# Fitting a minibinder to a helix and loop on a DNA repair protein

A binding site that mixes greasy side chains, exposed backbone and charges of both signs asks for several kinds of chemistry at once. Nonpolar groups need cover, backbone groups need hydrogen-bond partners to replace water, and a charge that suits one neighbour may repel the next. This was the problem posed by a DNA repair protein from a Bacteroidales bacterium.

Target sequence: MTIKLTRKQRIKIRSCDDAFKVMKEILMREDKIDRDKEHFWVMGLAPSTRISYVELVSLGCVGATYAEPINVFRFALMKGCTKVILIHNHPSGNLTPSEKDIDLTDNLIQVGRIIHINVFDHLIISTKSYMNFKAKGLMAKLGESTKYVPPLELIERIRTEEKKIREEALRIEREKADKAIKGAKKEEKIEMAKKSIKEGLSVELIIKLTGLTKREIERLK

Starting binder: SFNLKNLVDGLLFTVESFKQGFMTREQAERRARKLLERLKESTDDPEIRAQAERFYRQAKAMIQ

Predicted complex (target, then binder):
Amino acid sequence: MTIKLTRKQRIKIRSCDDAFKVMKEILMREDKIDRDKEHFWVMGLAPSTRISYVELVSLGCVGATYAEPINVFRFALMKGCTKVILIHNHPSGNLTPSEKDIDLTDNLIQVGRIIHINVFDHLIISTKSYMNFKAKGLMAKLGESTKYVPPLELIERIRTEEKKIREEALRIEREKADKAIKGAKKEEKIEMAKKSIKEGLSVELIIKLTGLTKREIERLK
Amino acid sequence: SFNLKNLVDGLLFTVESFKQGFMTREQAERRARKLLERLKESTDDPEIRAQAERFYRQAKAMIQ
Repeated sequence: MTIKLTRKQRIKIRSCDDAFKVMKEILMREDKIDRDKEHFWVMGLAPSTRISYVELVSLGCVGATYAEPINVFRFALMKGCTKVILIHNHPSGNLTPSEKDIDLTDNLIQVGRIIHINVFDHLIISTKSYMNFKAKGLMAKLGESTKYVPPLELIERIRTEEKKIREEALRIEREKADKAIKGAKKEEKIEMAKKSIKEGLSVELIIKLTGLTKREIERLK
Repeated sequence: SFNLKNLVDGLLFTVESFKQGFMTREQAERRARKLLERLKESTDDPEIRAQAERFYRQAKAMIQ
């Protein structure tokens, strides 16, 4: 689920403090019941390091399915981001990464390396503070790990999904461009009709000249 | 230089070519081995080389 960001939240990430400030605001917007659940978010960064998106990948769930690499990287693929920050919260306020947190991060780093999406850091947050893997040397250590080697079939699935996403994005952009062209052509026809009305031409002649409907021409009068 | 991404891309292309009938099993395995050796020539990093070996073994299993 994509998180709605305010204009003030679409900032450049110059440090983990910047990322935490935004994520703290997002966490605090939730009601108390949901705030006390474990969340897993992905923050995608534009090349400028400005926040491109924040995606809530999992809420209150535990297991590999909610953290499956395709779900983690999906919006990075859609938005063309090559850098992401992983964020999750510990409602207890204990910021120590579990072995599961470390293993998940290792897996995602390894997949990201192959699909060319840099897992830049992983933040564990509470409502008051955070820790990050990079400052603890964990990102560098996990980057050198051979514990997880992604299955080629997983990489193949991710690339197939990337192609589908890219094709859909192209279709949407073509549709927008086509609508803009049609709108501009219609505006030209409307201007011709307005001039023709001012010159006293008949509605029937204006229909022939512009291709507008009778109703459309009557509205311009 | 030739890196793990290049290796994986080449291995996946090789597996797909075999599955579609554009390569024999022997041609595909020979191609996969050449890709592994090219990676090994590009780096002395034992961790990267170990990962490359594991990718190669996966591709070889998929060529069966």

All structures and binding effects here were computed, so none should be taken as a laboratory result.

The binder had 64 residues, so every residue numbered above 100 belongs to the target. Its helix 1 lay against the target's I114, L152 and I155, with a salt bridge from D9 to R159. Its helix 3 followed a target loop through T146, V149 and P150. Each variant was made from, and compared with, the leading design at the time, called the baseline.

## Helix 1 and the hydrophobic patch

The first variant, V8→P/L11→F, ranked far worse. The binder's V8 had nestled against the target's I114, L152 and I155, while L11 had no consistent partner. The variant could not be placed reliably on the target. Proline lacks the backbone NH that a helix needs, making it a likely culprit, although the bulkier F11 may have contributed.

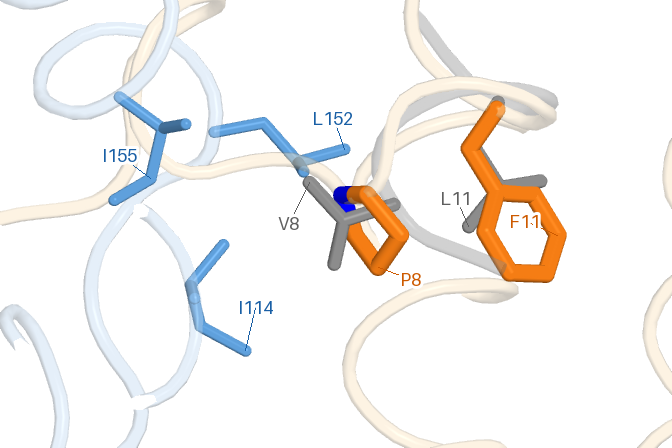
V8→P/L11→F laid onto the earlier design's pose near I114, L152 and I155, with old side chains gray, new ones orange and target residues blue. Throughout, dashed lines are the polar contacts of just the one model drawn; the text counts only contacts that most of the models share.

## Helix 3 along the target's loop

E47→V was predicted to be beneficial and became the baseline. The glutamate had rested against the target's T146, whereas valine touched E144. Removing a negative charge near that acidic residue may have been what helped.

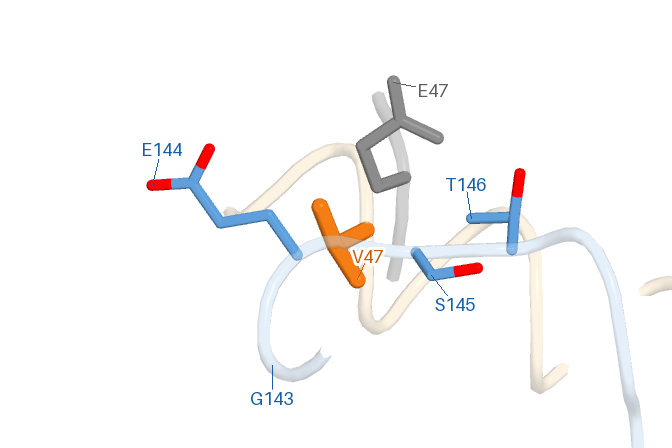
E47→V beside the target's G143, E144, S145 and T146.

Q51→R was predicted to be neutral and was not kept. Glutamine had hydrogen-bonded to the target's Q110 and R113. Arginine retained the Q110 bond, reached the backbone of G143 and S145, and touched V149, but it also brought a positive charge close to R113. The gains and the repulsion may have cancelled.

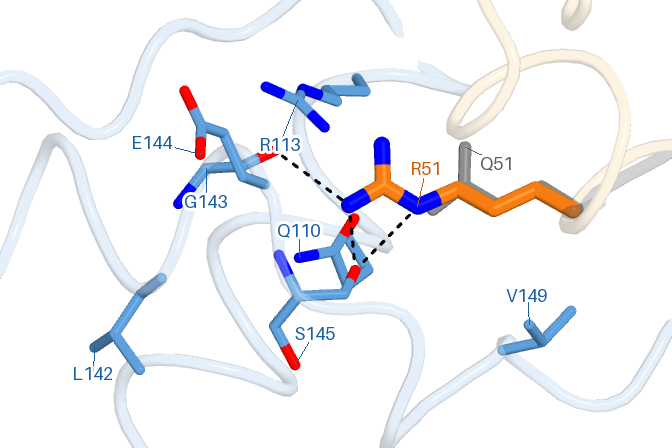
Q51→R among the target's Q110, R113, G143, S145 and V149.

The pair L4→I/Q58→H was expected to hurt badly. On helix 1, L4 had touched the target's I114, and on helix 3, Q58 had hydrogen-bonded to the backbone of P150 and L152. No dependable binding arrangement emerged for the variant. A rigid histidine ring may be unable to reproduce the bonds of glutamine's flexible amide, but the two edits could not be separated.

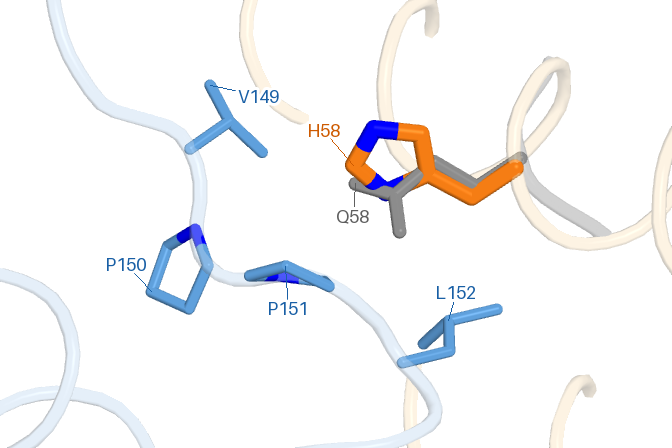
Q58→H near the target's V149, P150, P151 and L152.

With M62→R, the ranking hardly moved, and methionine stayed. Arginine exchanged a nonpolar contact with the target's L152 for a salt bridge to E156, and the binder's V8 also lost touch with L152. The new ion pair apparently only made up for the lost packing.

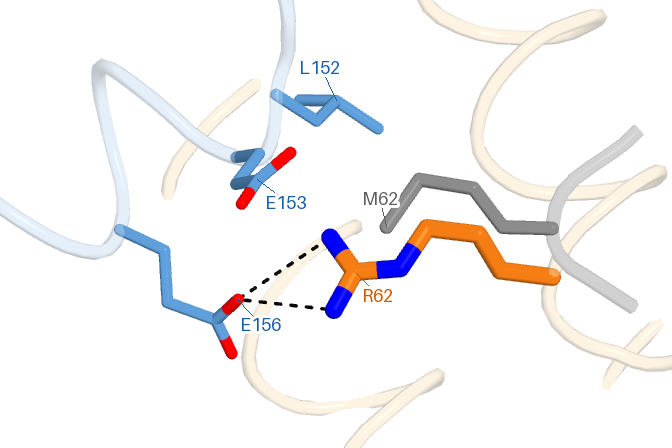
M62→R beside the target's L152, E153 and E156.

A50→H/Q58→W was far inferior by the score. The binder's A50 had only grazed the target's T146, while Q58 had held the loop backbone. Again the model found no convincing placement. Tryptophan is much larger than glutamine and lacks its amide, which suggests trouble at position 58, though H50 could share the blame.

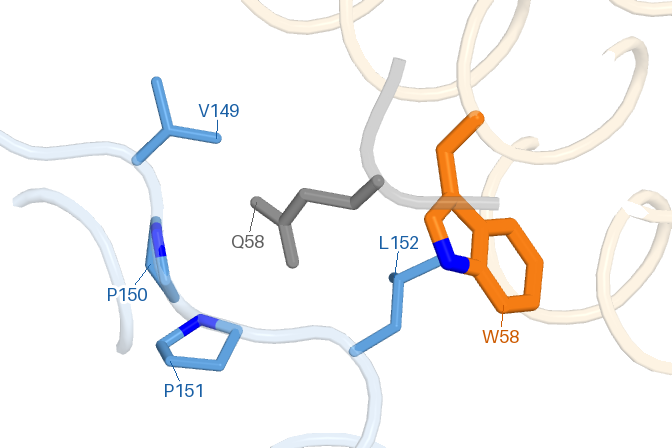
Q58→W near the target's V149, P150, P151 and L152.

A50→L/A59→L made no real difference to predicted binding and was set aside. L50 made fuller contact with the target's T146, while L59 merely brushed L152, as alanine had. Extra nonpolar bulk at these margins seemed to be tolerated without being rewarded.

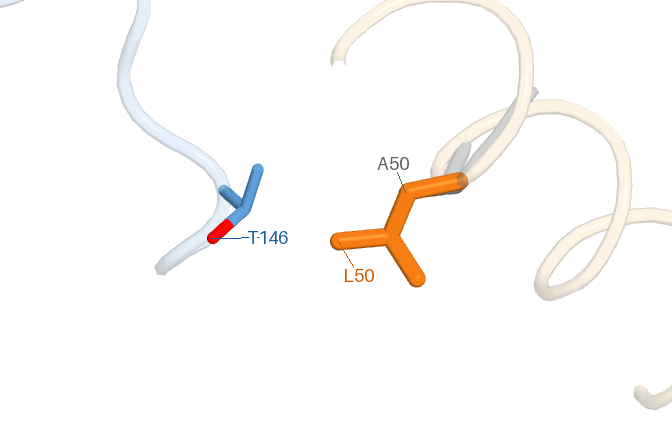
A50→L next to the target's T146.

A50→L/Q58→N was expected to be a weaker binder, so the baseline stood. L50 again leaned on the target's T146. Asparagine, one carbon shorter than glutamine, kept the backbone bond to L152 but lost the one to P150. Since L50 had appeared harmless in the previous variant, the shorter reach at position 58 was the likelier cause.

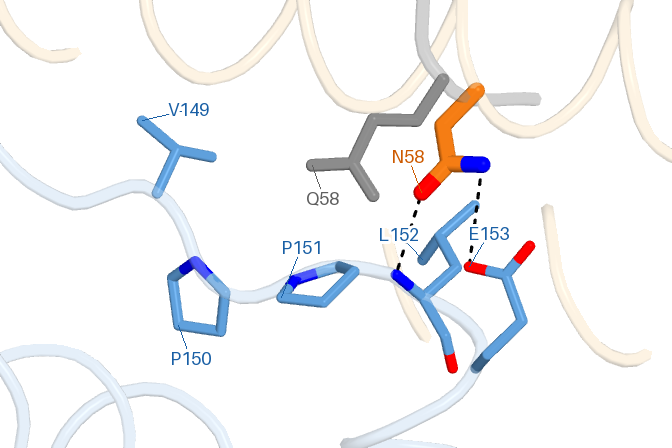
Q58→N beside the target's P150, P151 and L152.

## The contacts around I114

L4→V/K5→L ranked about level with the baseline and was not carried forward. Valine lost the contact that L4 had made with the target's I114. Replacing K5 removed a positive charge near R159, but also its contact with H116. The binder shifted as well: Q51 gained V149 and F55 gained I155, while V8 left I114, V47 left E144 and Q51 lost its bond to Q110. The rearrangement appeared to be an even trade.

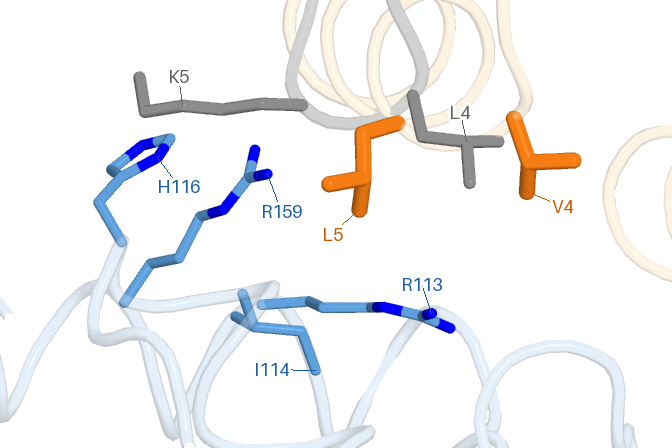
L4→V/K5→L near the target's R113, I114, H116 and R159.

Q51→R/F55→Y ranked better and became the new baseline. R51 kept the hydrogen bond to the target's Q110 and added bonds to the backbone of S145 and Y148, though it sat near the like-charged R113. Tyrosine preserved phenylalanine's contacts with I114, V149, P150 and L152, while the binder's L4 drew away from I114. Because Q51→R alone had been neutral, the gain probably came from tyrosine or from the combination. No new contact of Y55 explained it.

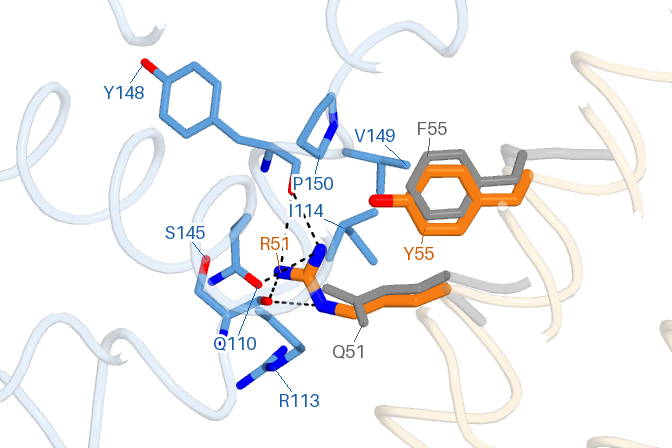
Q51→R/F55→Y among the target's Q110, R113, I114, S145, Y148, V149 and P150.

## Helix 1 opposite E156

L12→K/E16→F was predicted to be strongly deleterious. The binder's L12 had covered the target's L152, I155 and E156, and E16 had sat close to the like-charged E156. The variant's position on the target was left uncertain. Putting a charged lysine on a largely nonpolar patch plausibly cost more than removing the repulsion could repay, although F16 was never tested alone.

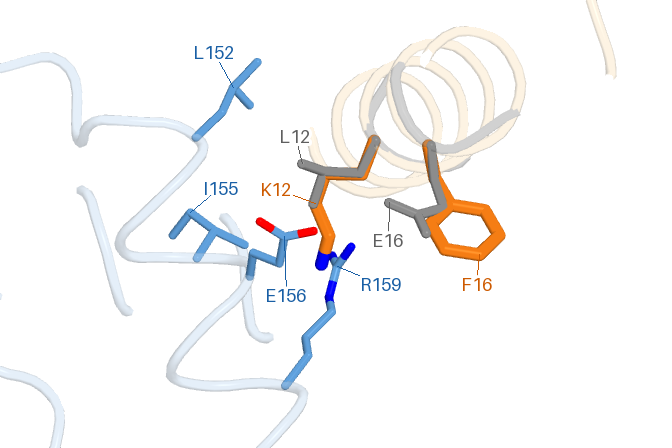
L12→K/E16→F laid onto the earlier design's pose near the target's L152, I155, E156 and R159.

N6→D/K19→R was expected to help, and both edits were kept. Neither original residue had a lasting contact with the target, and D6 made none either. R19, however, formed a salt bridge with E156, and the binder's R51 picked up a contact with V149. The bridge, made without giving up any packing, is an attractive explanation, but an indirect effect of D6 remains possible.

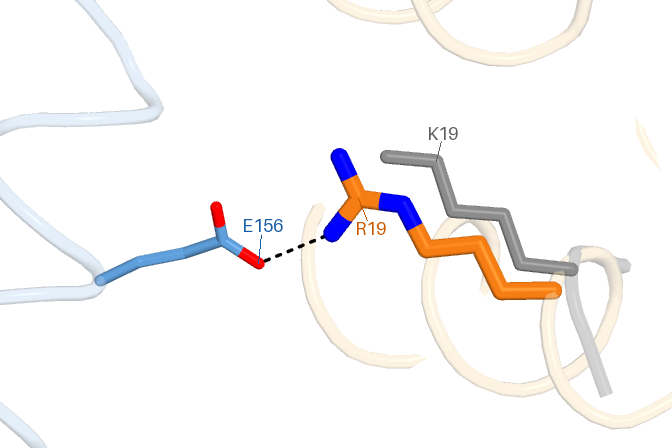
K19→R with the target's E156.

## The rim near R113 and E144

L4→Q/V47→H was superior by the score and took over as the baseline. L4 had by now only skimmed the target's I114, and glutamine lightly touched both I114 and R113. H47 kept valine's contact with E144 but not the one with T146, while R51 lost its hold on Q110 and its bond to the Y148 backbone. Polar side chains may suit these edge positions, but the contacts did not account for the improvement.

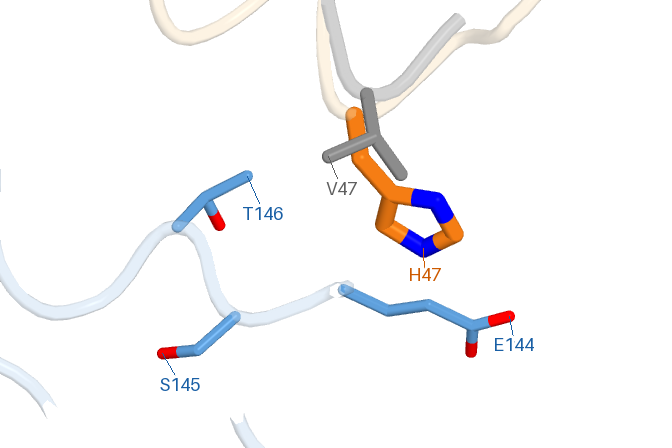
V47→H beside the target's E144, S145 and T146.

K5→H/R51→E ranked much worse and was dropped. H5 still touched the target's I114 and H116, and it added a hydrogen bond to the R113 backbone. Glutamate might have seemed a natural partner for R113, yet it formed no salt bridge, lost arginine's bond to the S145 backbone and its contact with T146, and kept only V149. The loss spread along helix 3: H47 left E144, and both Y55 and Q58 let go of P150. This pattern points toward E51, which cannot donate hydrogen bonds to backbone carbonyls, without clearing H5.

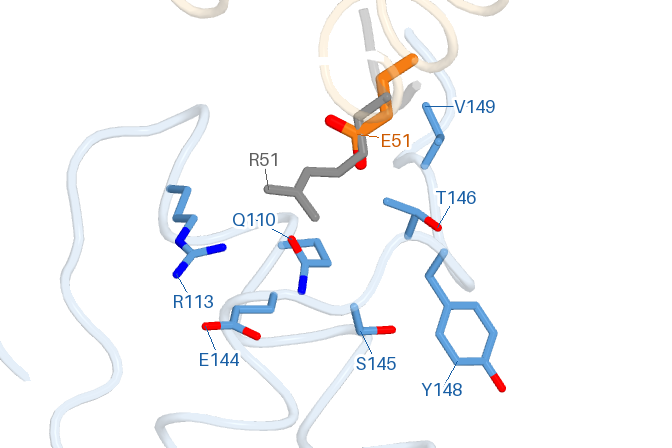
R51→E among the target's Q110, R113, E144, S145, T146 and V149.

V8→I/R51→E was expected to be a far weaker binder and was also discarded. The binder's V8 had fitted against the target's I114 and L152, and R51 had engaged the loop, but the variant yielded no trustworthy complex. A second large drop with E51 strengthened the suspicion against it, though isoleucine may also have crowded the patch.

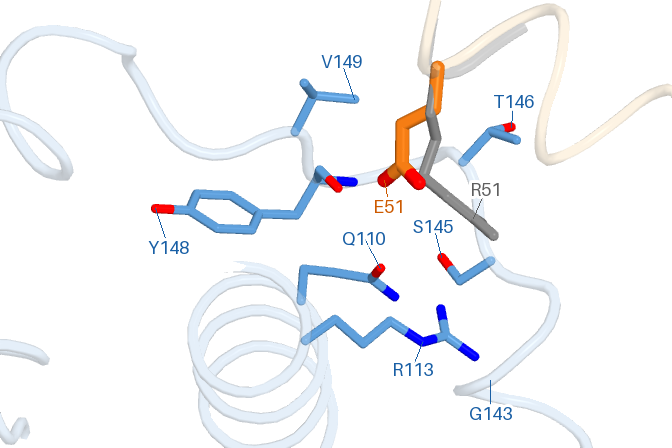
R51→E laid onto the earlier design's pose near the target's R113, S145, T146 and V149.

## What this target wants from a binder

The best design carried L4→Q/N6→D/K19→R/E47→H/Q51→R/F55→Y relative to the start. It ranked far better than the starting binder, and its interface was predicted with confidence.

Final binder: SFNQKDLVDGLLFTVESFRQGFMTREQAERRARKLLERLKESTDDPHIRARAERYYRQAKAMIQ

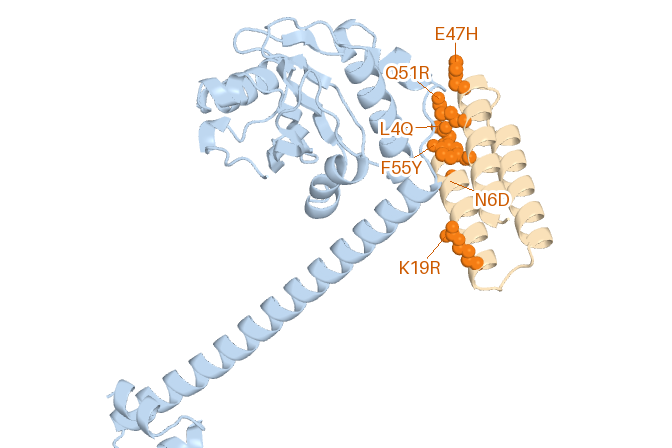
The final complex, with the target pale blue, the binder pale orange and the side chains that differ from the start shown as orange spheres.

The predictions favor a nonpolar center, with the binder's V8, L12 and M62 and an aromatic Y55 covering the target's patch around I114, V149, L152 and I155. Along the loop, they favor long hydrogen-bonding side chains: R51 to the backbone of S145, R54 to that of T146, and Q58 to that of P150 and L152. Every variant that replaced Q58 ranked lower, although each carried a second edit.

At the rim, the favored design paired the binder's D9 with the target's R159 and R19 with E156, and it had uncharged polar residues at positions 4 and 47. Larger nonpolar residues at 50 and 59 brought no predicted gain. With the caveat that these edits were tested in pairs, the predictions argue against proline at position 8, lysine at 12, glutamate at 51, and a shorter or ring-shaped side chain at 58.